# Side chain replacements in a minibinder for an IS605 OrfB family transposase

The starting design is a helical minibinder of 88 residues, modelled with its first helix lying across a mostly helical surface of the target. That target is a transposase of the IS605 OrfB family, possibly just one domain of it.

Target sequence: MRAYKFRIYPNKEQIKKIDYILDLSYNLYNAMLEQRKMAYELKKDFYYNINVNYTYQQNQLPELKKEFPEYKYIYSQVLQDVANRLDKAYDNFFRRINEKEKGKK

Starting design: QDEGLSFPERIANLFYRRIRKILLKNLYRRSRNLSKSQKEAFEKAKKEALGQGDAKGLRDIVKDFLDKNNVKLMSEEEAEAAEAAESQ

Co-folded model of the target and the binder:
Amino acid sequence: MRAYKFRIYPNKEQIKKIDYILDLSYNLYNAMLEQRKMAYELKKDFYYNINVNYTYQQNQLPELKKEFPEYKYIYSQVLQDVANRLDKAYDNFFRRINEKEKGKK
Amino acid sequence: QDEGLSFPERIANLFYRRIRKILLKNLYRRSRNLSKSQKEAFEKAKKEALGQGDAKGLRDIVKDFLDKNNVKLMSEEEAEAAEAAESQ
């Protein structure tokens, strides 16, 4: 009996809430990705000297929650993980570009 | 007005407004090579773009100003050199 666990089967309402949270997380990821793309392009056009990185995007989360209260119901670690996953994907992308442009040696 | 904007587009606009503020600060810093009258016209165009609240409009207005006046802002290298000289 020690290994017996209380099983949870999500009902229709719980599945709907989970899907909502996933959708909010997906939308945040895409918005953060778009922000980095825009910052990169503006740097080329307008001498843009501000680094949009993980810390910058993490520091935006309080303003996000104020403007979009839907995100107040999502654990902060979930939102921080969205920013962290983007940061890791972006680092891998730039690493590949730098290696390609140098014609690597 | 957020007419026809999806939820993801509204989030993207929030994040664009933050980049817009940073861009405006950087453009002001790099505009020191402009004449007094050009600076006044640039500030007027910038203030007009901010009043509209349209981040896309700011980028377009800035590009239009630079093109119509046939001017370039200081490069990153030039601005850094000017700041170093002023710190002496």
């Amino acid at each position: 009996m020690r290994a017996y666990k209380f099983r949870i089967y999500p009902n229709k309402e719980q599945i709907k809430k989970i899907d909502y949270i996933l959708d909010l997380s997906y939308n945040l990821y895409n918005a953060m990705l778009e922000q980095r793309k825009m910052a990169y392009e503006l740097k080329k056009d307008f001498y843009y000297n501000i680094n949009v990185n993980y810390t910058y995007q993490q520091n935006q989360l309080p303003e996000l929650k104020k403007e979009f209260p839907e995100y107040k119901y999502i654990y902060s670690q979930v939102l921080q993980d969205v920013a962290n996953r983007l940061d890791k994907a972006y680092d891998n992308f730039f690493r590949r570009i730098n290696e390609k442009e140098k014609g690597k040696k | 007005q957020d007419e026809g904007l999806s939820f993801p587009e509204r989030i993207a606009n929030l994040f664009y407004r933050r980049i817009r503020k940073i861009l405006l600060k950087n453009l002001y810093r790099r505009s020191r090579n402009l004449s007094k009258s050009q600076k006044e016209a640039f500030e007027k165009a910038k203030k007009e773009a901010l009043g509209q609240g349209d981040a896309k409009g700011l980028r377009d207005i800035v590009k239009d100003f630079l093109d119509k006046n046939n001017v370039k802002l200081m490069s990153e290298e030039e601005a850094e050199a000017a700041e170093a000289a002023e710190s002496q």

Along binder helix 1, F7, I11 and L14 gather around target F68, F15 nestles among target L28, A31 and M32, and L23 and R30 reach target F46. Binder helix 3 adds contacts with target L42, D45 and F46. All structures and outcomes here are computed, not measured in an assay.

Each trial changes one binder residue in the running best, which at first is the starting design.

## Trial 1: E77N

Problem: Is E77N beneficial, detrimental or neutral?

Solution: Neutral, by prediction. Binder position 77 lies in helix 4, where neither glutamate nor asparagine keeps a lasting contact with the target, so the lost charge probably matters little. The replacement is not kept.

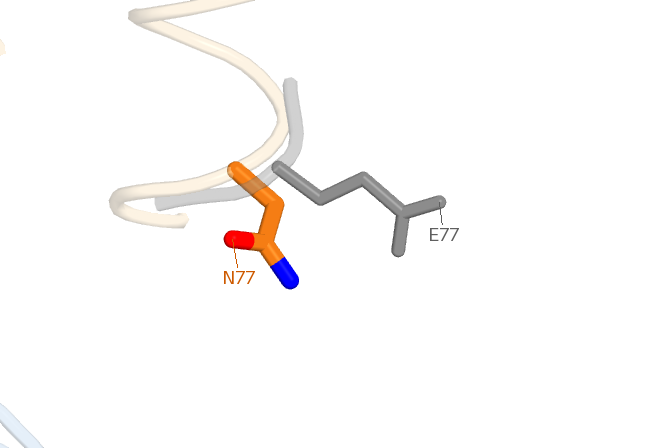
E77N, with the old binder laid onto the new pose, the old side chain gray and the new one orange; target residues, otherwise blue, are too distant to be drawn. Each close-up shows one of several predicted models, with close polar atoms joined by dashes; some don't hold up in repeat predictions, and the text doesn't count them.

## Trial 2: F15K

Problem: Does F15K impair binding to the target?

Solution: Yes, predicted binding is impaired. Binder F15 rests against target L28, A31, M32, Q35, Q60 and L64, and its backbone hydrogen bonds to Q35. The lysine variant cannot be placed reliably, plausibly because a charge suits this largely nonpolar pocket poorly. F15 stays.

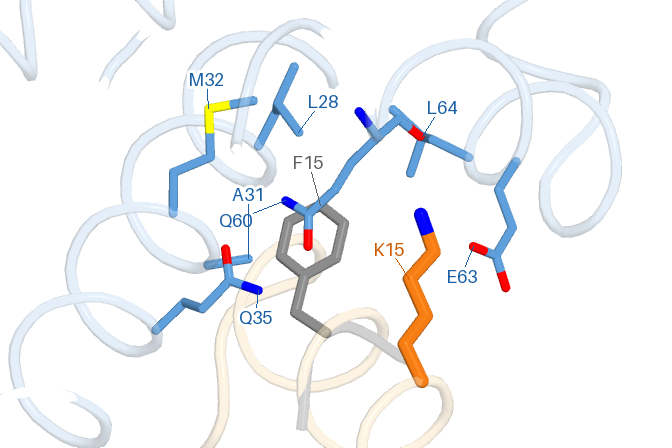
F15K laid onto the earlier design's pose, with target L28, A31, M32, Q35, Q60, E63 and L64.

## Trial 3: R10F

Problem: Would you expect R10F to make a better or a worse binder?

Solution: A worse binder, as modelled. R10 in binder helix 1 leans on target F68. A second aromatic ring might seem a natural partner, but the variant's pose is uncertain, leaving no new contacts to explain the loss. R10 stays.

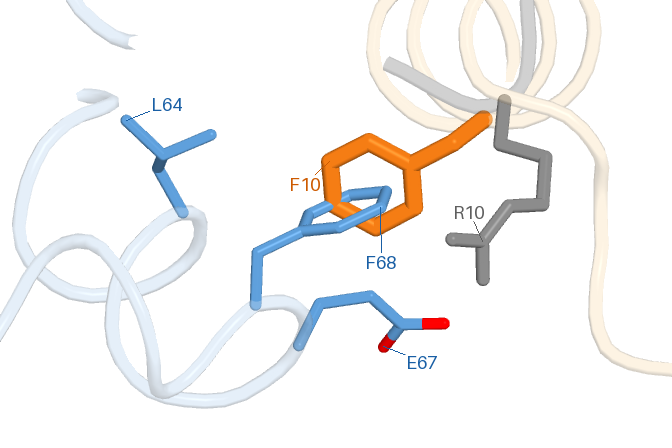
R10F laid onto the earlier design's pose, beside target L64, E67 and F68.

## Trial 4: R30M

Problem: Would R30M hurt how the binder sticks to the target?

Solution: Yes, it is predicted to hurt. Late in helix 1, binder R30 hydrogen bonds to the backbone of target F46 and Y47 and lies against Y47. A methionine side chain cannot donate those bonds, which may be why the variant finds no dependable pose. R30 stays.

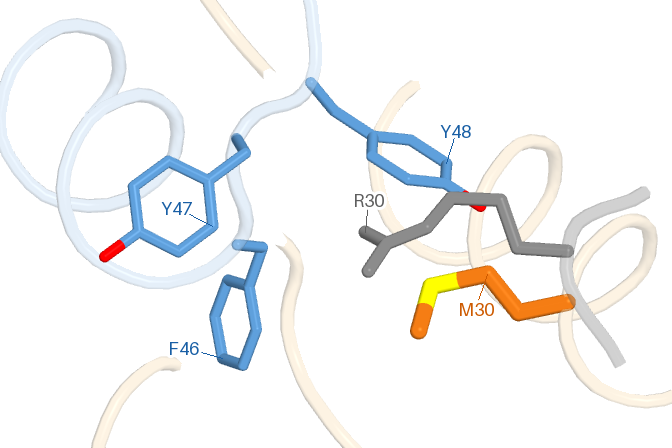
R30M with target F46, Y47 and Y48.

## Trial 5: F15A

Problem: What does F15A do to binding?

Solution: It weakens predicted binding, and the binder's placement becomes unclear. Alanine leaves only a methyl group where the ring meets target L28, A31 and M32. Since no charge is added this time, losing the ring's bulk appears harmful in itself. F15 stays.

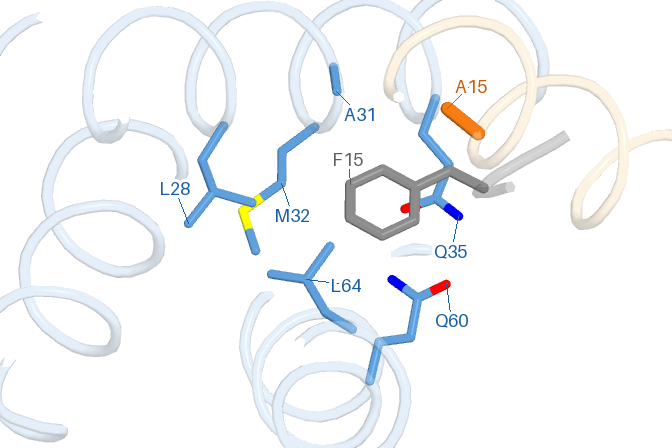
F15A among target L28, A31, M32, Q35, Q60 and L64.

## Trial 6: A79Y

Problem: A quick question: does A79Y make the binder bind better?

Solution: No, it is predicted to bind worse. A79 in binder helix 4 has no persistent contact with the target, yet the much larger tyrosine leaves the pose in doubt. The contacts do not explain this. A79 stays.

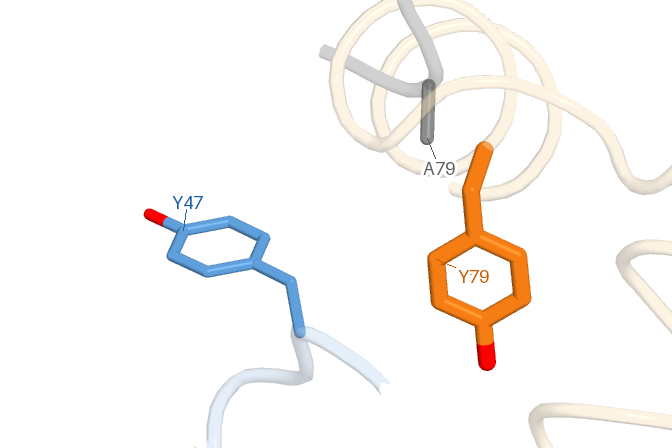
A79Y with target Y47.

## Trial 7: Y16K

Problem: Which label fits Y16K: beneficial, detrimental or neutral?

Solution: Beneficial, with a large predicted gain. In binder helix 1, Y16 touches only target M38, whereas lysine reaches both M38 and E34. Its hydrocarbon stem can lie along the methionine while its positive tip complements the glutamate, a likely source of the gain.

Elsewhere, binder R20 picks up target M38, and binder L23 and A55 pick up target L42, while binder I11 loses target N27. Y16K enters the running best.

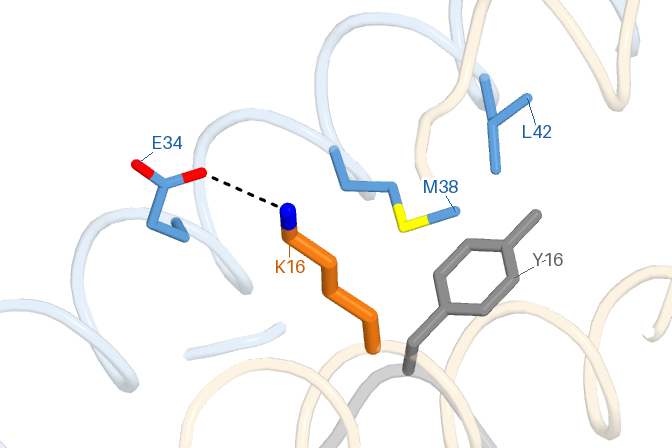
Y16K with target E34, M38 and L42.

## Trial 8: F7E

Problem: Is binding impaired by F7E?

Solution: Yes, computed binding is impaired. Early in helix 1, binder F7 lies against target L24, F68, E70 and Y71. Glutamate gives up that packing and brings a negative charge near E70, which probably repels it. New contacts from binder I11 to target L64 and binder E76 to target N49 do not compensate. F7 stays.

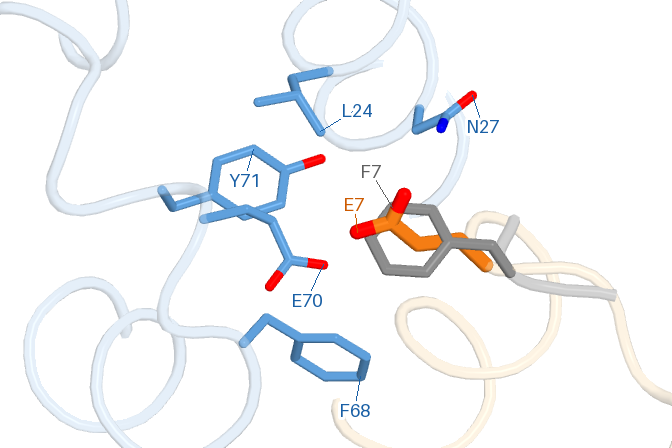
F7E with target L24, N27, F68, E70 and Y71.

## Trial 9: F15S

Problem: Can you judge whether F15S gives a better or a worse binder?

Solution: A far worse binder, in the prediction. Small, polar serine presumably cannot replace the ring's packing against target L28, A31, M32, Q35 and Q60, and no trustworthy pose emerges. As with lysine and alanine, the result suggests a need for nonpolar bulk. F15 stays.

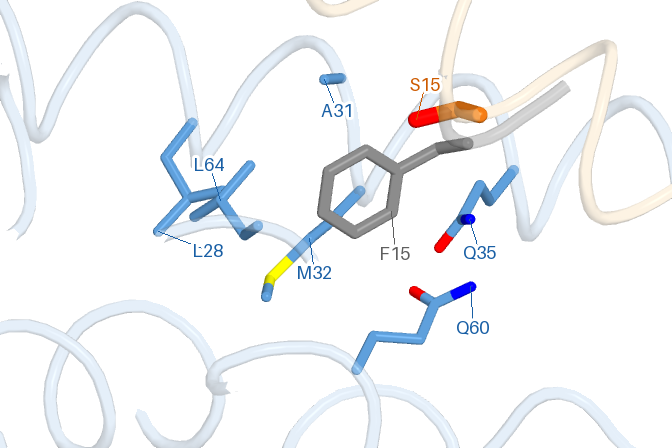
F15S among target L28, A31, M32, Q35, Q60 and L64.

## Trial 10: R59P

Problem: Would R59P hurt the binder's hold on the target?

Solution: Yes, it is expected to hurt. R59 in binder helix 3 touches target D45 and F46, forming a salt bridge with D45. Proline touches target L42 and F46 but loses the bridge, while binder R20 leaves target M38 and binder A55 leaves target L42. The missing charge and proline's tendency to disrupt helices may both contribute. R59 stays.

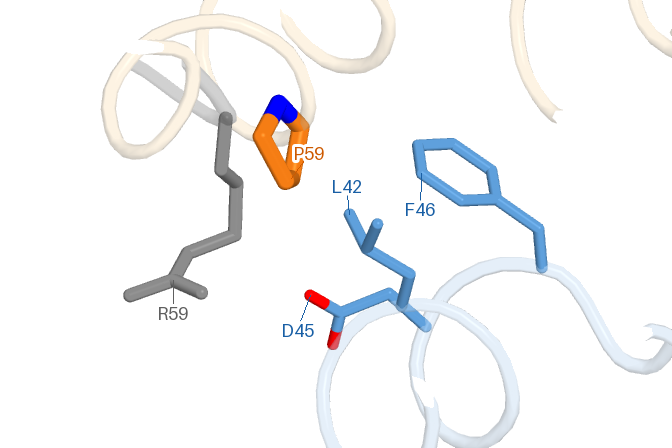
R59P with target L42, D45 and F46.

## Trial 11: L58V

Problem: What happens to binding with L58V?

Solution: Predicted binding strengthens greatly. Leucine and valine both meet target L42 from binder helix 3, but with valine, binder A55 also reaches target E41 and binder E76 reaches target N49. The shorter side chain may let the helix settle more snugly. L58V joins Y16K in the running best.

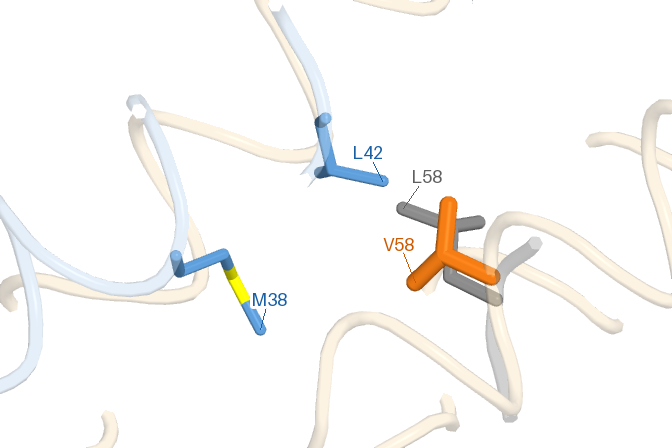
L58V with target M38 and L42.

## Trial 12: D54S

Problem: Does D54S make the binder bind better?

Solution: No, predicted binding stays about the same. In this binder loop, aspartate and serine alike only graze target M38, so the charge seems to contribute little. The running best keeps D54.

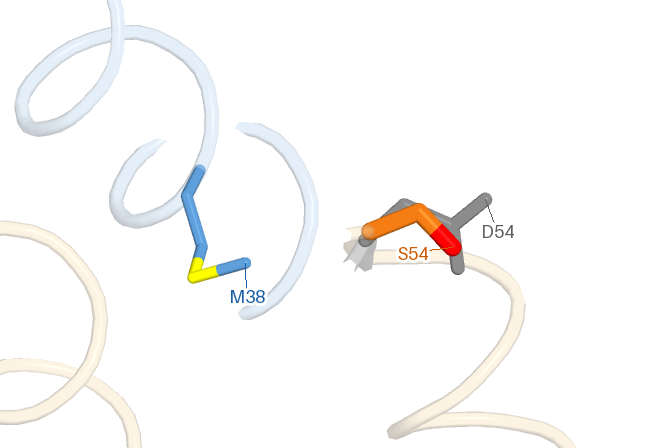
D54S beside target M38.

## Trial 13: F7Q

Problem: Would you call F7Q beneficial, detrimental or neutral?

Solution: Neutral, as computed. The ring's packing against target L24, F68 and E70 gives way to glutamine's hydrogen bonds with target N27 and E70. Binder I11 and F15 gain target L64 as binder L14 loses it, and binder A12 gains target E34. Unlike glutamate, the uncharged amide appears to make an even trade. The running best keeps F7.

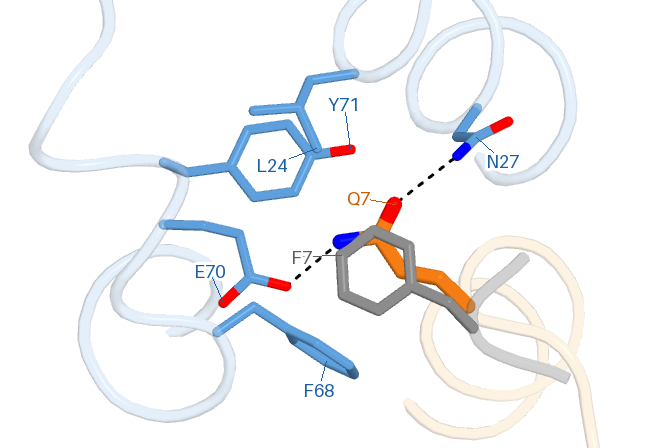
F7Q with target L24, N27, F68, E70 and Y71.

## Trial 14: V58A

Problem: Does V58A impair binding?

Solution: Yes, modelled binding is severely impaired. Binder V58 touches target L42, while alanine holds no regular contact. Binder A55, K63 and E76 also lose target E41, F46 and N49, respectively, and binder D2 comes near the like charge of target E67. Smaller is evidently not always better: valine seems just large enough to reach. V58 stays.

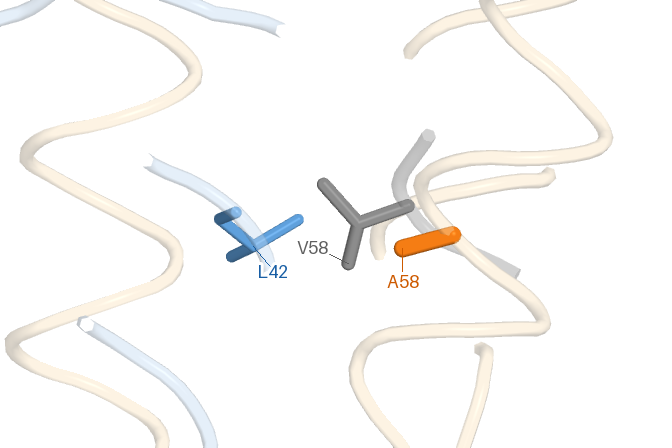
V58A beside target L42.

## Trial 15: L27F

Problem: Does L27F turn this design into a better or a worse binder?

Solution: A far worse binder, by prediction. Both side chains meet target F46 from binder helix 1, but with phenylalanine, binder K63 loses its own contact with F46. The larger ring may crowd a spot shared with helix 3, though the contacts hardly explain so large a drop. L27 stays.

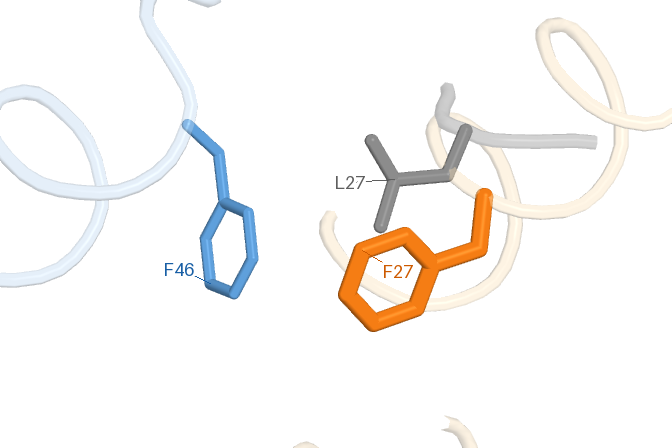
L27F beside target F46.

## Trial 16: F7W

Problem: Would F7W hurt how well the binder sticks?

Solution: Yes, it is predicted to hurt. Tryptophan keeps phenylalanine's contacts with target F68 and E70 but loses target L24, and target L64 trades binder L14 for I11. The bigger ring may fit less well, and it shows none of glutamine's offsetting hydrogen bonds. F7 stays.

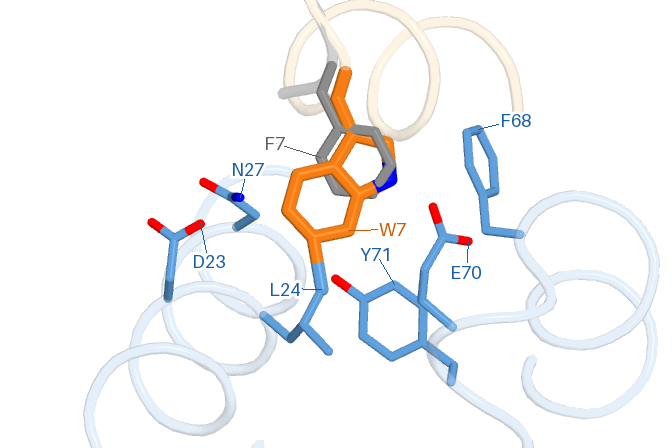
F7W with target D23, L24, N27, F68, E70 and Y71.

## Trial 17: G53T

Problem: What does G53T do to binding?

Solution: It strengthens predicted binding. Glycine and threonine both merely brush target M38 from a binder loop, and binder R18 loses a hydrogen bond to target Q60, so the contacts do not account for the gain. Threonine may make the loop ahead of helix 3 less flexible. G53T joins Y16K+L58V in the running best.

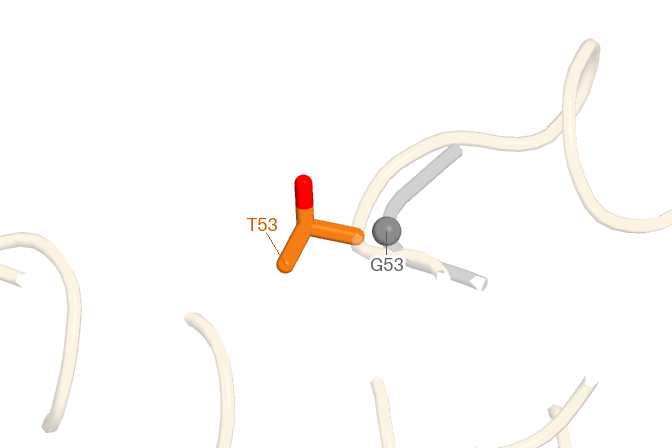
G53T, with no target residue near enough to be drawn.

## Trial 18: L23W

Problem: Does the binder bind better with L23W?

Solution: No, it is expected to bind worse. L23 in binder helix 1 fits among target L42, F46 and Y48. Tryptophan keeps the first two and hydrogen bonds to the L42 backbone, but both it and binder I22 lose Y48. Binder E76 also loses its hydrogen bond to the backbone of target N49.

In exchange, binder I19 and E76 touch target I50 and Y48, respectively, and binder K63 forms a salt bridge with target D45. The bulky ring seems to disturb more than these contacts repay. L23 stays.

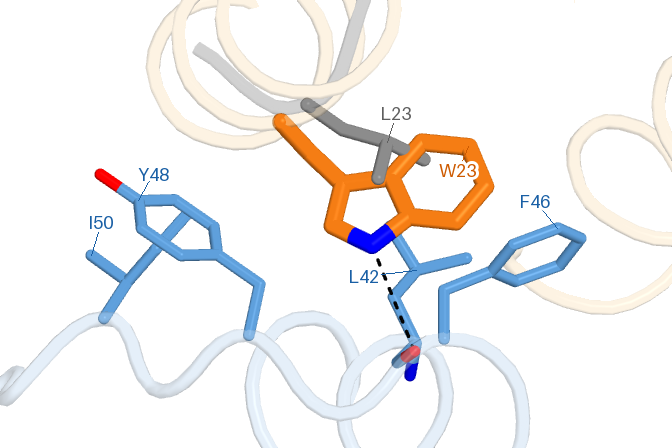
L23W with target L42, F46, Y48 and I50.

## The overall best: Y16K+G53T+L58V

The best design of the series carries Y16K+G53T+L58V. It is predicted to bind far better than the starting design, and its interface is modelled with confidence.

Final design: QDEGLSFPERIANLFKRRIRKILLKNLYRRSRNLSKSQKEAFEKAKKEALGQTDAKGVRDIVKDFLDKNNVKLMSEEEAEAAEAAESQ

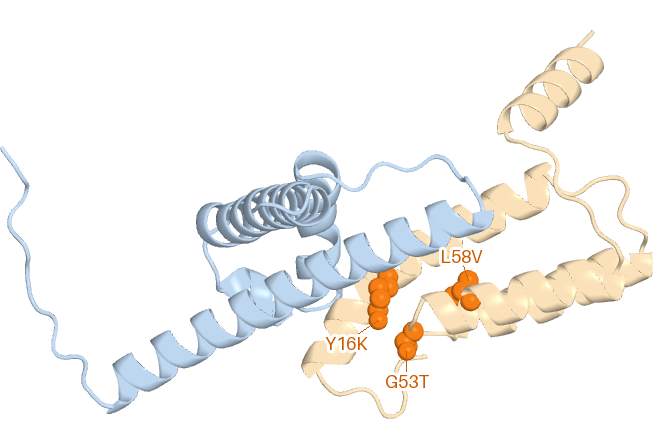
The whole final complex, with the target pale blue, the binder pale orange and the side chains that differ from the start as orange spheres.

## What this target wants from a binder

The predictions favor an interface carried by binder helix 1, with phenylalanine at 15 filling the pocket at target L28, A31 and M32. They favor lysine at binder position 16, which in the final design lies along target M38 and forms a salt bridge with target E34. Arginine is preferred at binder position 10, against target F68, and at 30, bonding to the backbone of target F46. Leucine suits binder positions 23 and 27 around that same F46, while position 7 accepts phenylalanine or glutamine.

In binder helix 3, the predictions favor valine at 58 against target L42 and arginine at 59 paired with target D45, with threonine at 53 in the preceding loop.

On the binder, they disfavor small or charged replacements at 15, a negative charge or tryptophan at 7, larger aromatic residues at 23 and 27, alanine at 58 and proline at 59. Phenylalanine at 10, methionine at 30 and tyrosine at 79 also fare worse. Around target L42 and F46 especially, a well-matched size appears to count for more than added bulk.